Mutating a nanobody against a MoaD family protein

The target was a MoaD family protein from Eggerthellaceae: MLVKFFATYRQIAGCKSCDVPAPQDVLALMEELSKRWPEFRNLILNEDGTDKGDDVIIMVNGRHIEHLEGVATPLTEQDYVAVTPLVAGG

The starting nanobody, numbered sequentially along its chain, was: QVQLQESGGGLVQPGGSLRLSCAASGLTFRYYLGSWYRQAPGKERELVATTGGPFVPDQYADSVKGRFTISRDNAKNTVSLQMNSLKPEDTAVYYCNLRFLGGRSSDNYWGQGTQVTVSS

Predicted complex (target, then binder):
Amino acid sequence: MLVKFFATYRQIAGCKSCDVPAPQDVLALMEELSKRWPEFRNLILNEDGTDKGDDVIIMVNGRHIEHLEGVATPLTEQDYVAVTPLVAGG
Amino acid sequence: QVQLQESGGGLVQPGGSLRLSCAASGLTFRYYLGSWYRQAPGKERELVATTGGPFVPDQYADSVKGRFTISRDNAKNTVSLQMNSLKPEDTAVYYCNLRFLGGRSSDNYWGQGTQVTVSS
């Protein structure tokens, strides 16, 4: 599954696009991103493990997860995911 | 329709143990932060313990650390509270709470409560 990073997130991940084996859902993706890049943990999740939706946009196939099932949105290998800060520079 | 059913409350002597259980239906438990709250007569409802969310250790109120253990079973849609070394000050109605982990509008569900009474 293709994951695209935008803005400053590209430097954290060290890639513009990374191939990640498709996890079950967006929650599992957030877990994997936080495990692989610990710096993402505090950018995408609150201290209690809830979604930091005020600061981060996660899109699945061009749709924001708030219009889908949130962290429960299922994922497949054919999906593409975009992860970007809500406040992008310039 | 989401329903939460608490069980396991009762009367116990000081130093005793109880295990509370909260069974949920109408939702997929994996996507919810699970908590136990309690409310003693004349007091505000207080957080006792919380479990859920990725890479988050279980959290406890200072008054129960080392005595209570929260656990969850996502396959059975249950969250449980093992309460050991019970004291009279633990006497309260205990409430199960489930809160959606996010990414869309937040859901927040409460059980009806189960009474725990610690008395000789």
């Amino acid at each position: 599954m293709l994951v695209k990073f935008f803005a400053t997130y590209r430097q954290i991940a060290g890639c513009k696009s990374c191939d990640v084996p498709a996890p079950q859902d967006v929650l599992a993706l957030m877990e994997e991103l936080s495990k692989r890049w610990p710096e993402f943990r505090n950018l995408i999740l609150n201290e209690d493990g809830t979604d930091k939706g005020d600061d981060v946009i996660i899109m699945v196939n061009g749709r924001h997860i708030e219009h889908l099932e949130g962290v429960a949105t299922p994922l497949t290998e054919q999906d593409y995911v975009a992860v970007t800060p809500l406040v992008a520079g310039g | 329709q989401v329903q939460l059913q608490e069980s396991g409350g009762g009367l116990v002597q000081p130093g005793g143990s109880l295990r509370l259980s909260c069974a949920a239906s109408g939702l997929t438990f994996r996507y919810y932060l699970g908590s136990w709250y309690r409310q003693a007569p004349g007091k505000e409802r207080e957080l006792v313990a919380t479990t859920g969310g990725p890479f988050v250790p279980d959290q406890y109120a200072d008054s129960v650390k080392g005595r209570f253990t929260i656990s969850r079973d996502n396959a059975k849609n249950t969250v449980s509270l093992q309460m050991n070394s019970l004291k009279p000050e633990d006497t309260a109605v205990y409430y199960c709470n489930l809160r959606f982990l996010g990414g869309r509008s937040s859901d927040n569900y409460w059980g009806q409560g189960t009474q725990v009474t610690v008395s000789s």

All structures and binding outcomes here were predicted by computer rather than measured.

The first step was Gly103→Ser in the binder's CDR3, where glycine made backbone hydrogen bonds to target Asp51 and Glu66. The complex was predicted to be looser than with the starting design, which remained the template. Serine hydrogen-bonded to the backbone of target Asp51 and Gly53, but the Glu66 bond disappeared, as did one between binder Gly102 and target Val71. The exchange was probably a poor one in this setting.

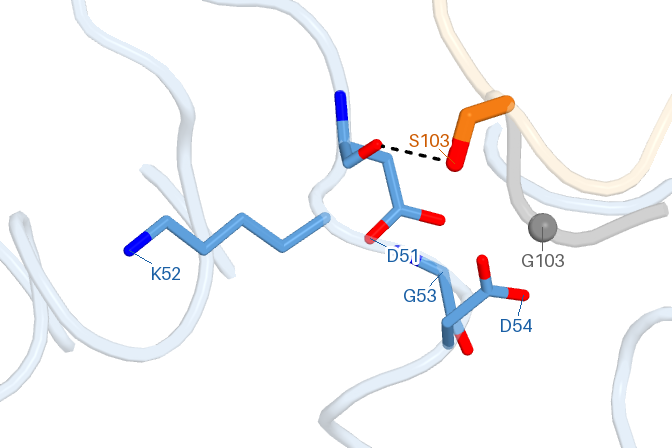
Gly103→Ser near target Asp51 and Gly53, with the old binder laid onto the new pose (old side chain gray, new orange, target residues blue). Here and below, any dashes link polar atoms that lie close in one sampled model; the text counts only contacts that most of the models share.

Next came Pro54→Leu in CDR2, where proline rested against target Glu31. This variant was predicted to bind more avidly and became the template. Leucine kept Glu31, reached target Leu27 and Leu45, and formed a backbone hydrogen bond with target Gly49. It probably profited from both hydrophobic packing and the backbone NH that proline lacks.

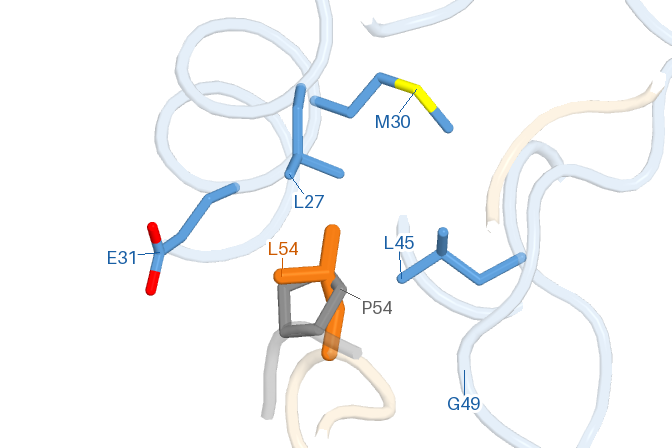
Pro54→Leu among target Leu27, Glu31, Leu45 and Gly49.

Phe55→Gln + Leu101→Gly changed a CDR2 ring lying against target Glu31, Ser34, Lys35, Arg41 and Leu45, and a CDR3 leucine touching target Leu27 and Thr50. The pair was predicted to be a large setback. No reliable binding arrangement emerged. Lost nonpolar surface was a plausible cause, though neither mutation could be singled out.

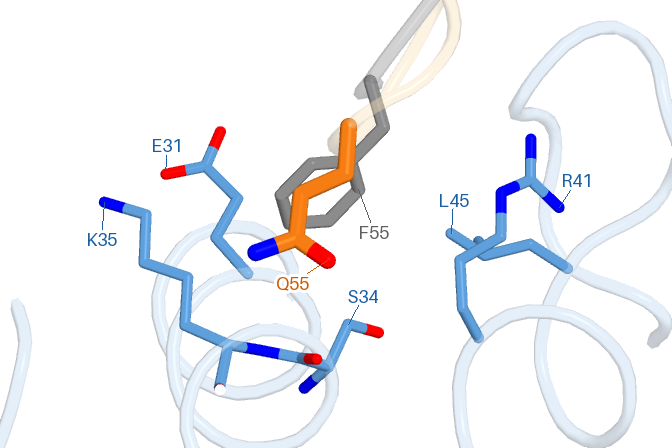
Phe55→Gln with target Glu31, Ser34, Lys35, Arg41 and Leu45.

Tyr31→Ala trimmed a CDR1 tyrosine that hydrogen-bonded to target Asp25 and lay against Leu27 and Ala72. The prediction classed it as affinity-reducing. Alanine retained only Ala72, and new contacts elsewhere apparently could not replace the ring and its hydrogen bond.

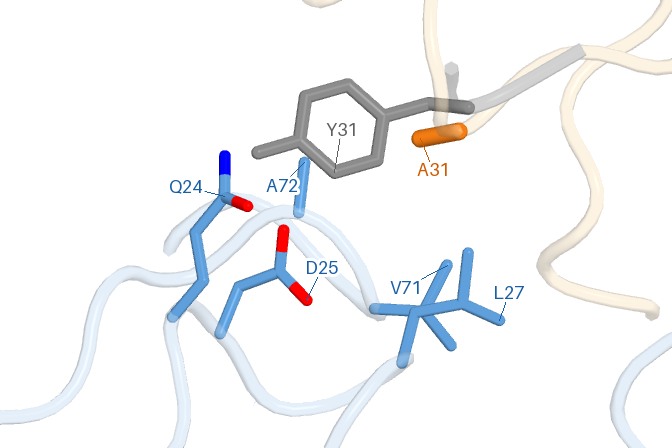
Tyr31→Ala beside target Asp25, Leu27 and Ala72.

Arg99→Thr + Leu101→Ser replaced the CDR3 arginine salt-bridged to target Asp48, along with the leucine against target Leu27 and Thr50. The modelled complex was far looser than the template's. Threonine found no lasting partner, and serine kept only the backbone hydrogen bond to target Asp51. Both were probably too short to do their predecessors' work.

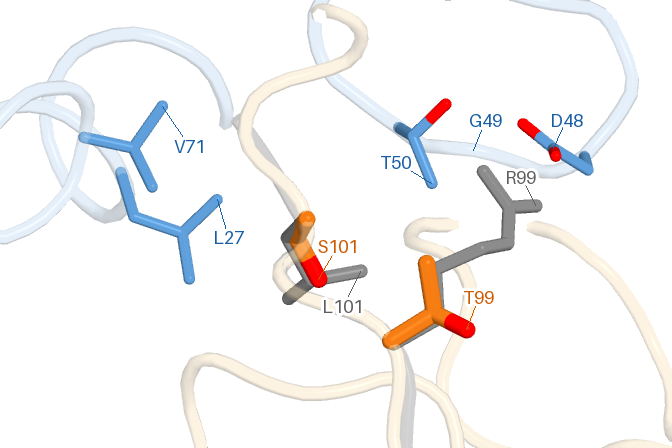
Arg99→Thr + Leu101→Ser near target Leu27, Asp48 and Thr50.

Tyr31→Ile + Gly53→His altered the tyrosine bonded to target Asp25 and a CDR2 glycine that grazed target Asp48 and Gly49. The variant was predicted to bind far less avidly, and could not be placed with confidence. Isoleucine lacks tyrosine's hydroxyl and histidine might have crowded the loop, but both explanations remained conjecture.

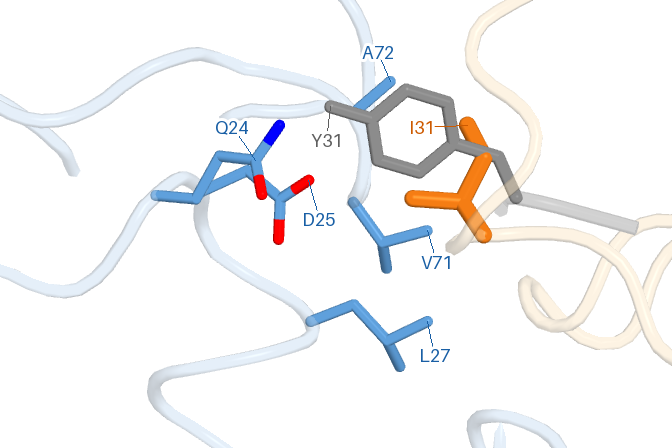
Tyr31→Ile with target Asp25, Leu27 and Ala72.

Gly53→Glu + Leu54→Gly changed the same binder glycine and the leucine nestled against target Leu27, Glu31 and Leu45. This was computed to be a major step backward. The binder shifted, Glu53 met target Leu27, and Gly54 found nothing to hold. Binder Arg99 also lost its salt bridge. Removing the leucine or bringing an acid to an acidic surface could each have contributed.

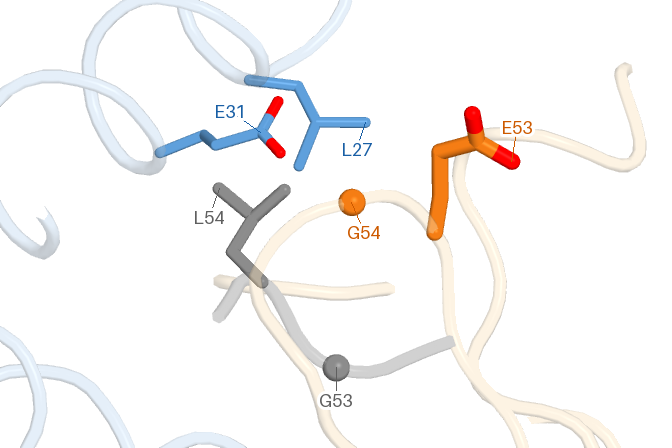
Gly53→Glu + Leu54→Gly near target Leu27 and Glu31, with the old binder laid onto the new pose.

Leu54→Phe put a ring in place of that leucine against target Leu27, Glu31 and Leu45. The predicted effect was to reduce affinity. Phenylalanine lay against target Glu31 and Lys35 without the Gly49 hydrogen bond, while binder Phe55 traded target Lys35 and Arg41 for Leu27 and Met30. The ring seemed too bulky for leucine's niche.

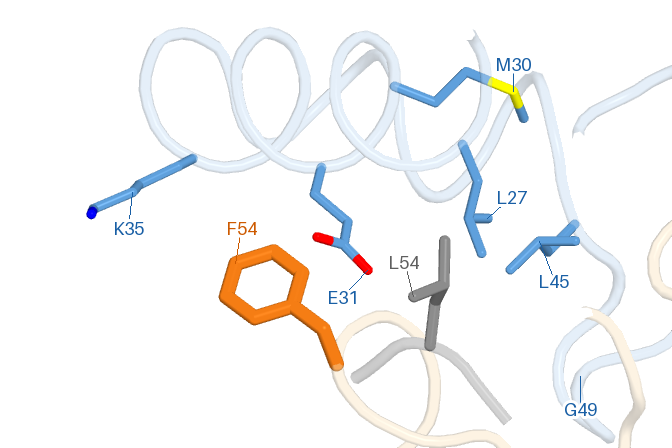
Leu54→Phe among target Leu27, Met30, Glu31, Lys35 and Leu45.

Tyr31→Arg + Arg104→Lys exchanged the tyrosine at target Asp25 and a CDR3 arginine lying along target Glu66, Glu69 and Gly70. The complex was predicted to be much looser. With no dependable pose, contacts offered no explanation, although simply offering positive charge to these acidic patches seemed insufficient.

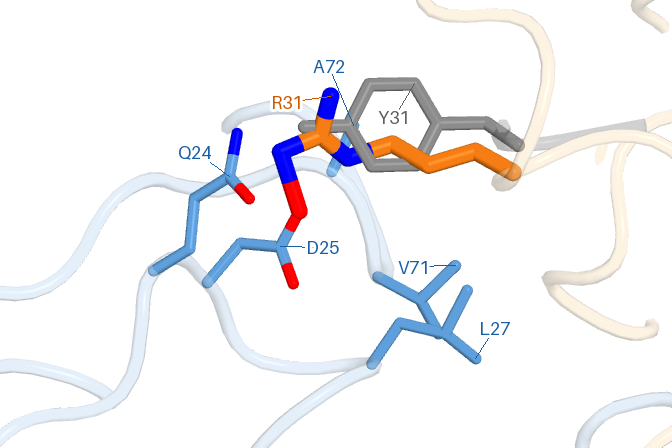
Tyr31→Arg with target Asp25, Leu27 and Ala72.

Leu54→Val shortened the side chain that reached target Leu27, Glu31 and Leu45. The variant was expected to bind less avidly than the template. Valine only brushed target Glu31 and Arg41, and the Gly49 hydrogen bond was gone. Taken with phenylalanine, this suggested that the site needed leucine's length and shape as well as its hydrophobicity.

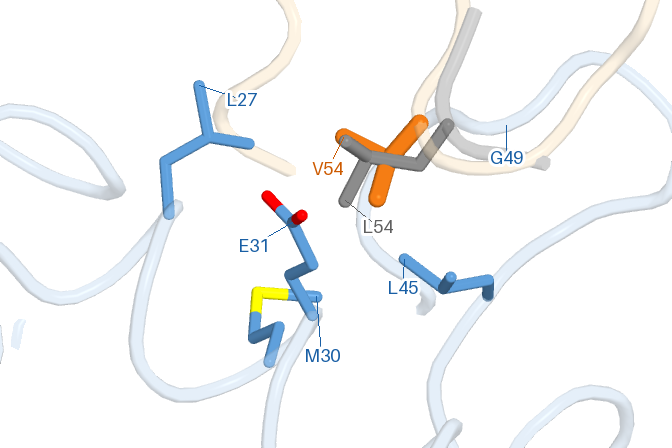
Leu54→Val among target Leu27, Glu31, Leu45 and Gly49.

Arg30→His + Arg104→Tyr replaced a CDR1 arginine salt-bridged to target Asp25 and the CDR3 arginine along target Glu66, Glu69 and Gly70. The pair was predicted to be a large setback. Histidine still touched target Leu27 but made no salt bridge, and tyrosine kept Glu66 and Gly70 but not Glu69. Giving up two positive charges against so acidic a surface was probably costly.

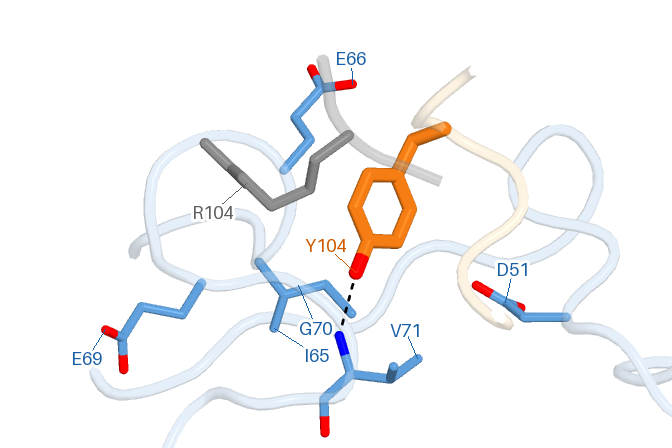
Arg104→Tyr near target Glu66, Glu69 and Gly70, with the old binder laid onto the new pose.

Arg99→Glu + Phe100→Asp placed acids in CDR3 where arginine had paired with target Asp48 and phenylalanine had covered target Val71 and Ala72. The prediction classed this as strongly affinity-reducing. No convincing pose was found. Charge repulsion and the loss of a nonpolar contact were both reasonable suspects.

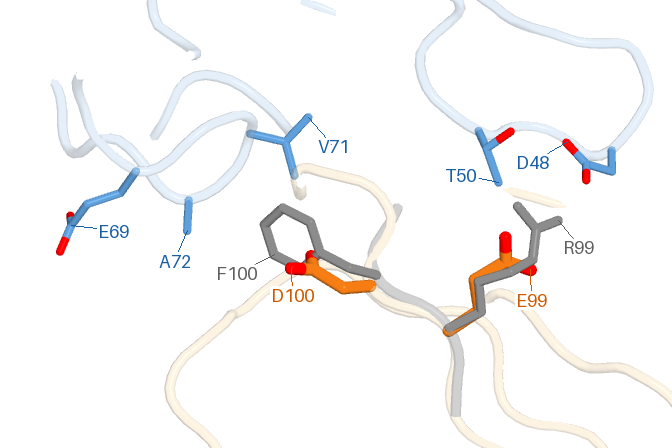
Arg99→Glu + Phe100→Asp near target Asp48, Val71 and Ala72, with the variant laid onto the earlier design's pose.

Val56→Ala + Gly103→Ser changed a CDR2 valine against target Asp48 and revisited the CDR3 glycine, which had no persistent contact in this template. The complex was predicted to be tighter, and the variant became the template. Alanine kept Asp48, while serine hydrogen-bonded to target Asp51 and Gly53. The binder's own Gly53 gained a backbone hydrogen bond to target Asp48, and its Leu33 reached target Thr50, although its Arg104 lost contacts. Since serine alone had fared worse in the starting design, either alanine supplied the gain or serine suited the altered background.

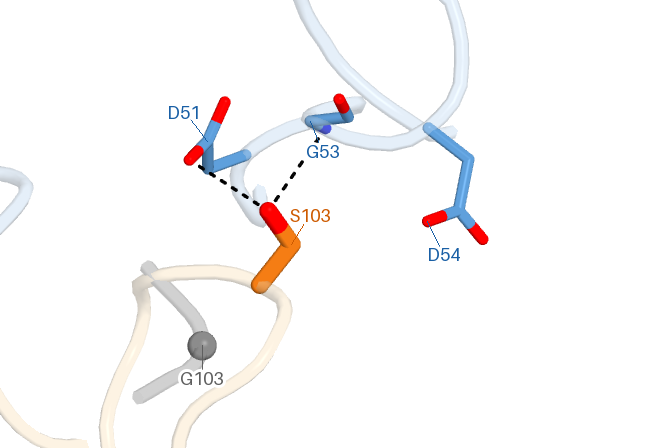
Gly103→Ser beside target Asp51, Gly53 and Asp54.

Phe29→Ile + Leu101→Met altered a CDR1 residue with no regular target partner and the leucine against target Leu27 and Thr50. The variant was predicted to bind more avidly, and both mutations joined the template. Isoleucine likewise made no lasting contact, methionine preserved leucine's contacts, including the backbone bond to target Asp51, and binder Tyr31 gained target Val71. Flexible methionine may have fitted better, but such similar contacts did not reveal which mutation helped.

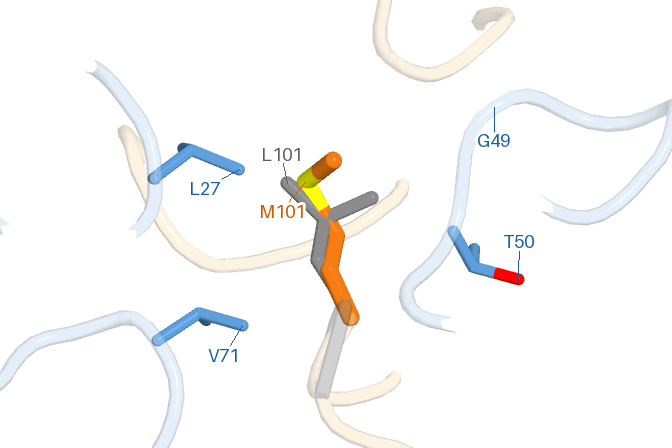
Leu101→Met among target Leu27, Gly49, Thr50 and Val71.

Arg30→Pro replaced the arginine that paired with target Asp25 and leaned on Leu27. It was predicted to be a setback. Proline only grazed Leu27, and binder Tyr31 lost target Val71. As with histidine here, the missing salt bridge was a likely cause, though proline may also have constrained the loop.

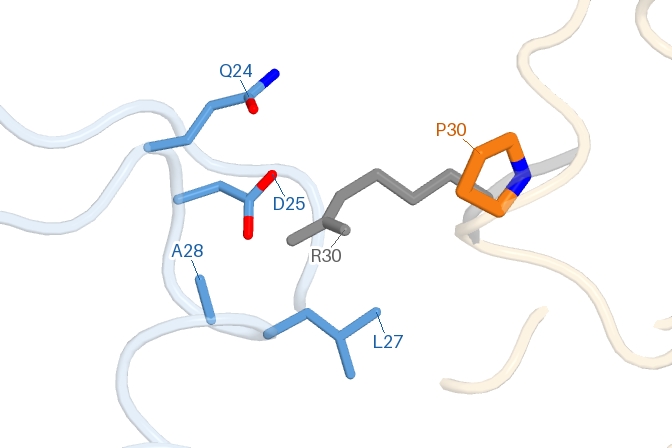
Arg30→Pro beside target Asp25 and Leu27.

Leu33→Arg + Gly102→Asn changed a CDR1 leucine against target Thr50 and a CDR3 glycine that skimmed target Asp51 and Val71. The computed effect was a large drop in affinity. Yet arginine kept Thr50 and added a salt bridge to target Asp48, and asparagine rested on Asp51, so the contacts did not explain the result.

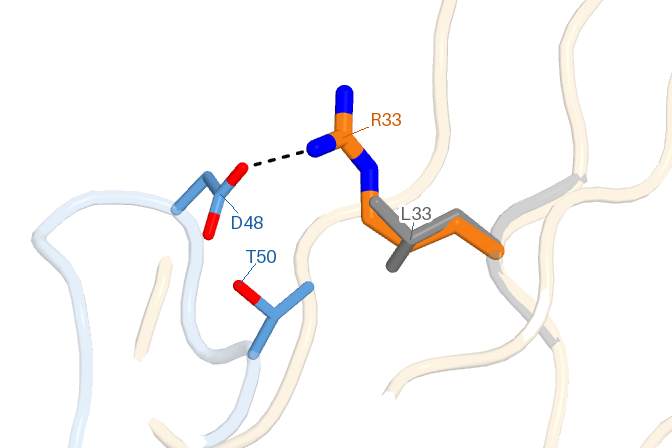
Leu33→Arg beside target Asp48 and Thr50.

The best design carried Phe29→Ile + Pro54→Leu + Val56→Ala + Leu101→Met + Gly103→Ser. Its interface was modelled with confidence, and it was predicted to bind far better than the starting nanobody.

Its sequence was: QVQLQESGGGLVQPGGSLRLSCAASGLTIRYYLGSWYRQAPGKERELVATTGGLFAPDQYADSVKGRFTISRDNAKNTVSLQMNSLKPEDTAVYYCNLRFMGSRSSDNYWGQGTQVTVSS

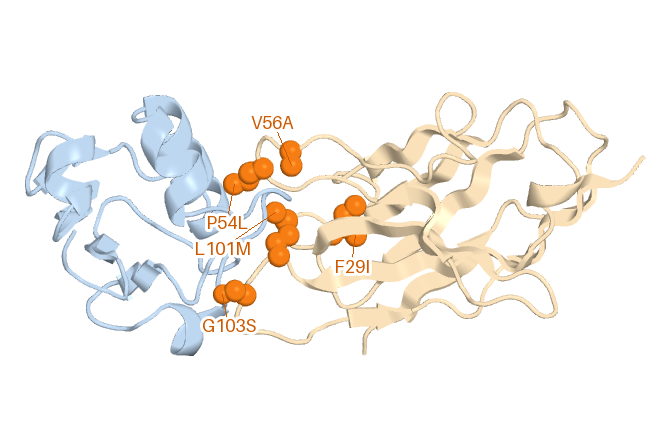
The whole final complex, with the target pale blue, the binder pale orange and the side chains that differ from the start as orange spheres.

The predictions favored a binder that gathered nonpolar side chains around target Leu27 and met the surrounding acids with well-placed partners. Single mutations made the clearest case for three binder residues: leucine at 54, fitting against target Leu27 and Leu45; tyrosine at 31, hydrogen-bonded to target Asp25; and arginine at 30, salt-bridged to the same aspartate. Paired mutations gave less direct support to phenylalanines at 55 and 100, methionine or leucine at 101, arginine at 99 for target Asp48, and arginine at 104, which paired with target Asp54 and Glu66 in the final model. Serine at 103 was favored only alongside alanine at 56 and leucine at 54.

The predictions argued against removing those arginines, bringing acids to this acidic face, shrinking the nonpolar contacts, or putting anything shorter or bulkier than leucine at 54. Every variant that replaced binder Gly53 or Gly102 also fared far worse, though always with a second mutation, so both glycines seemed safest left in place.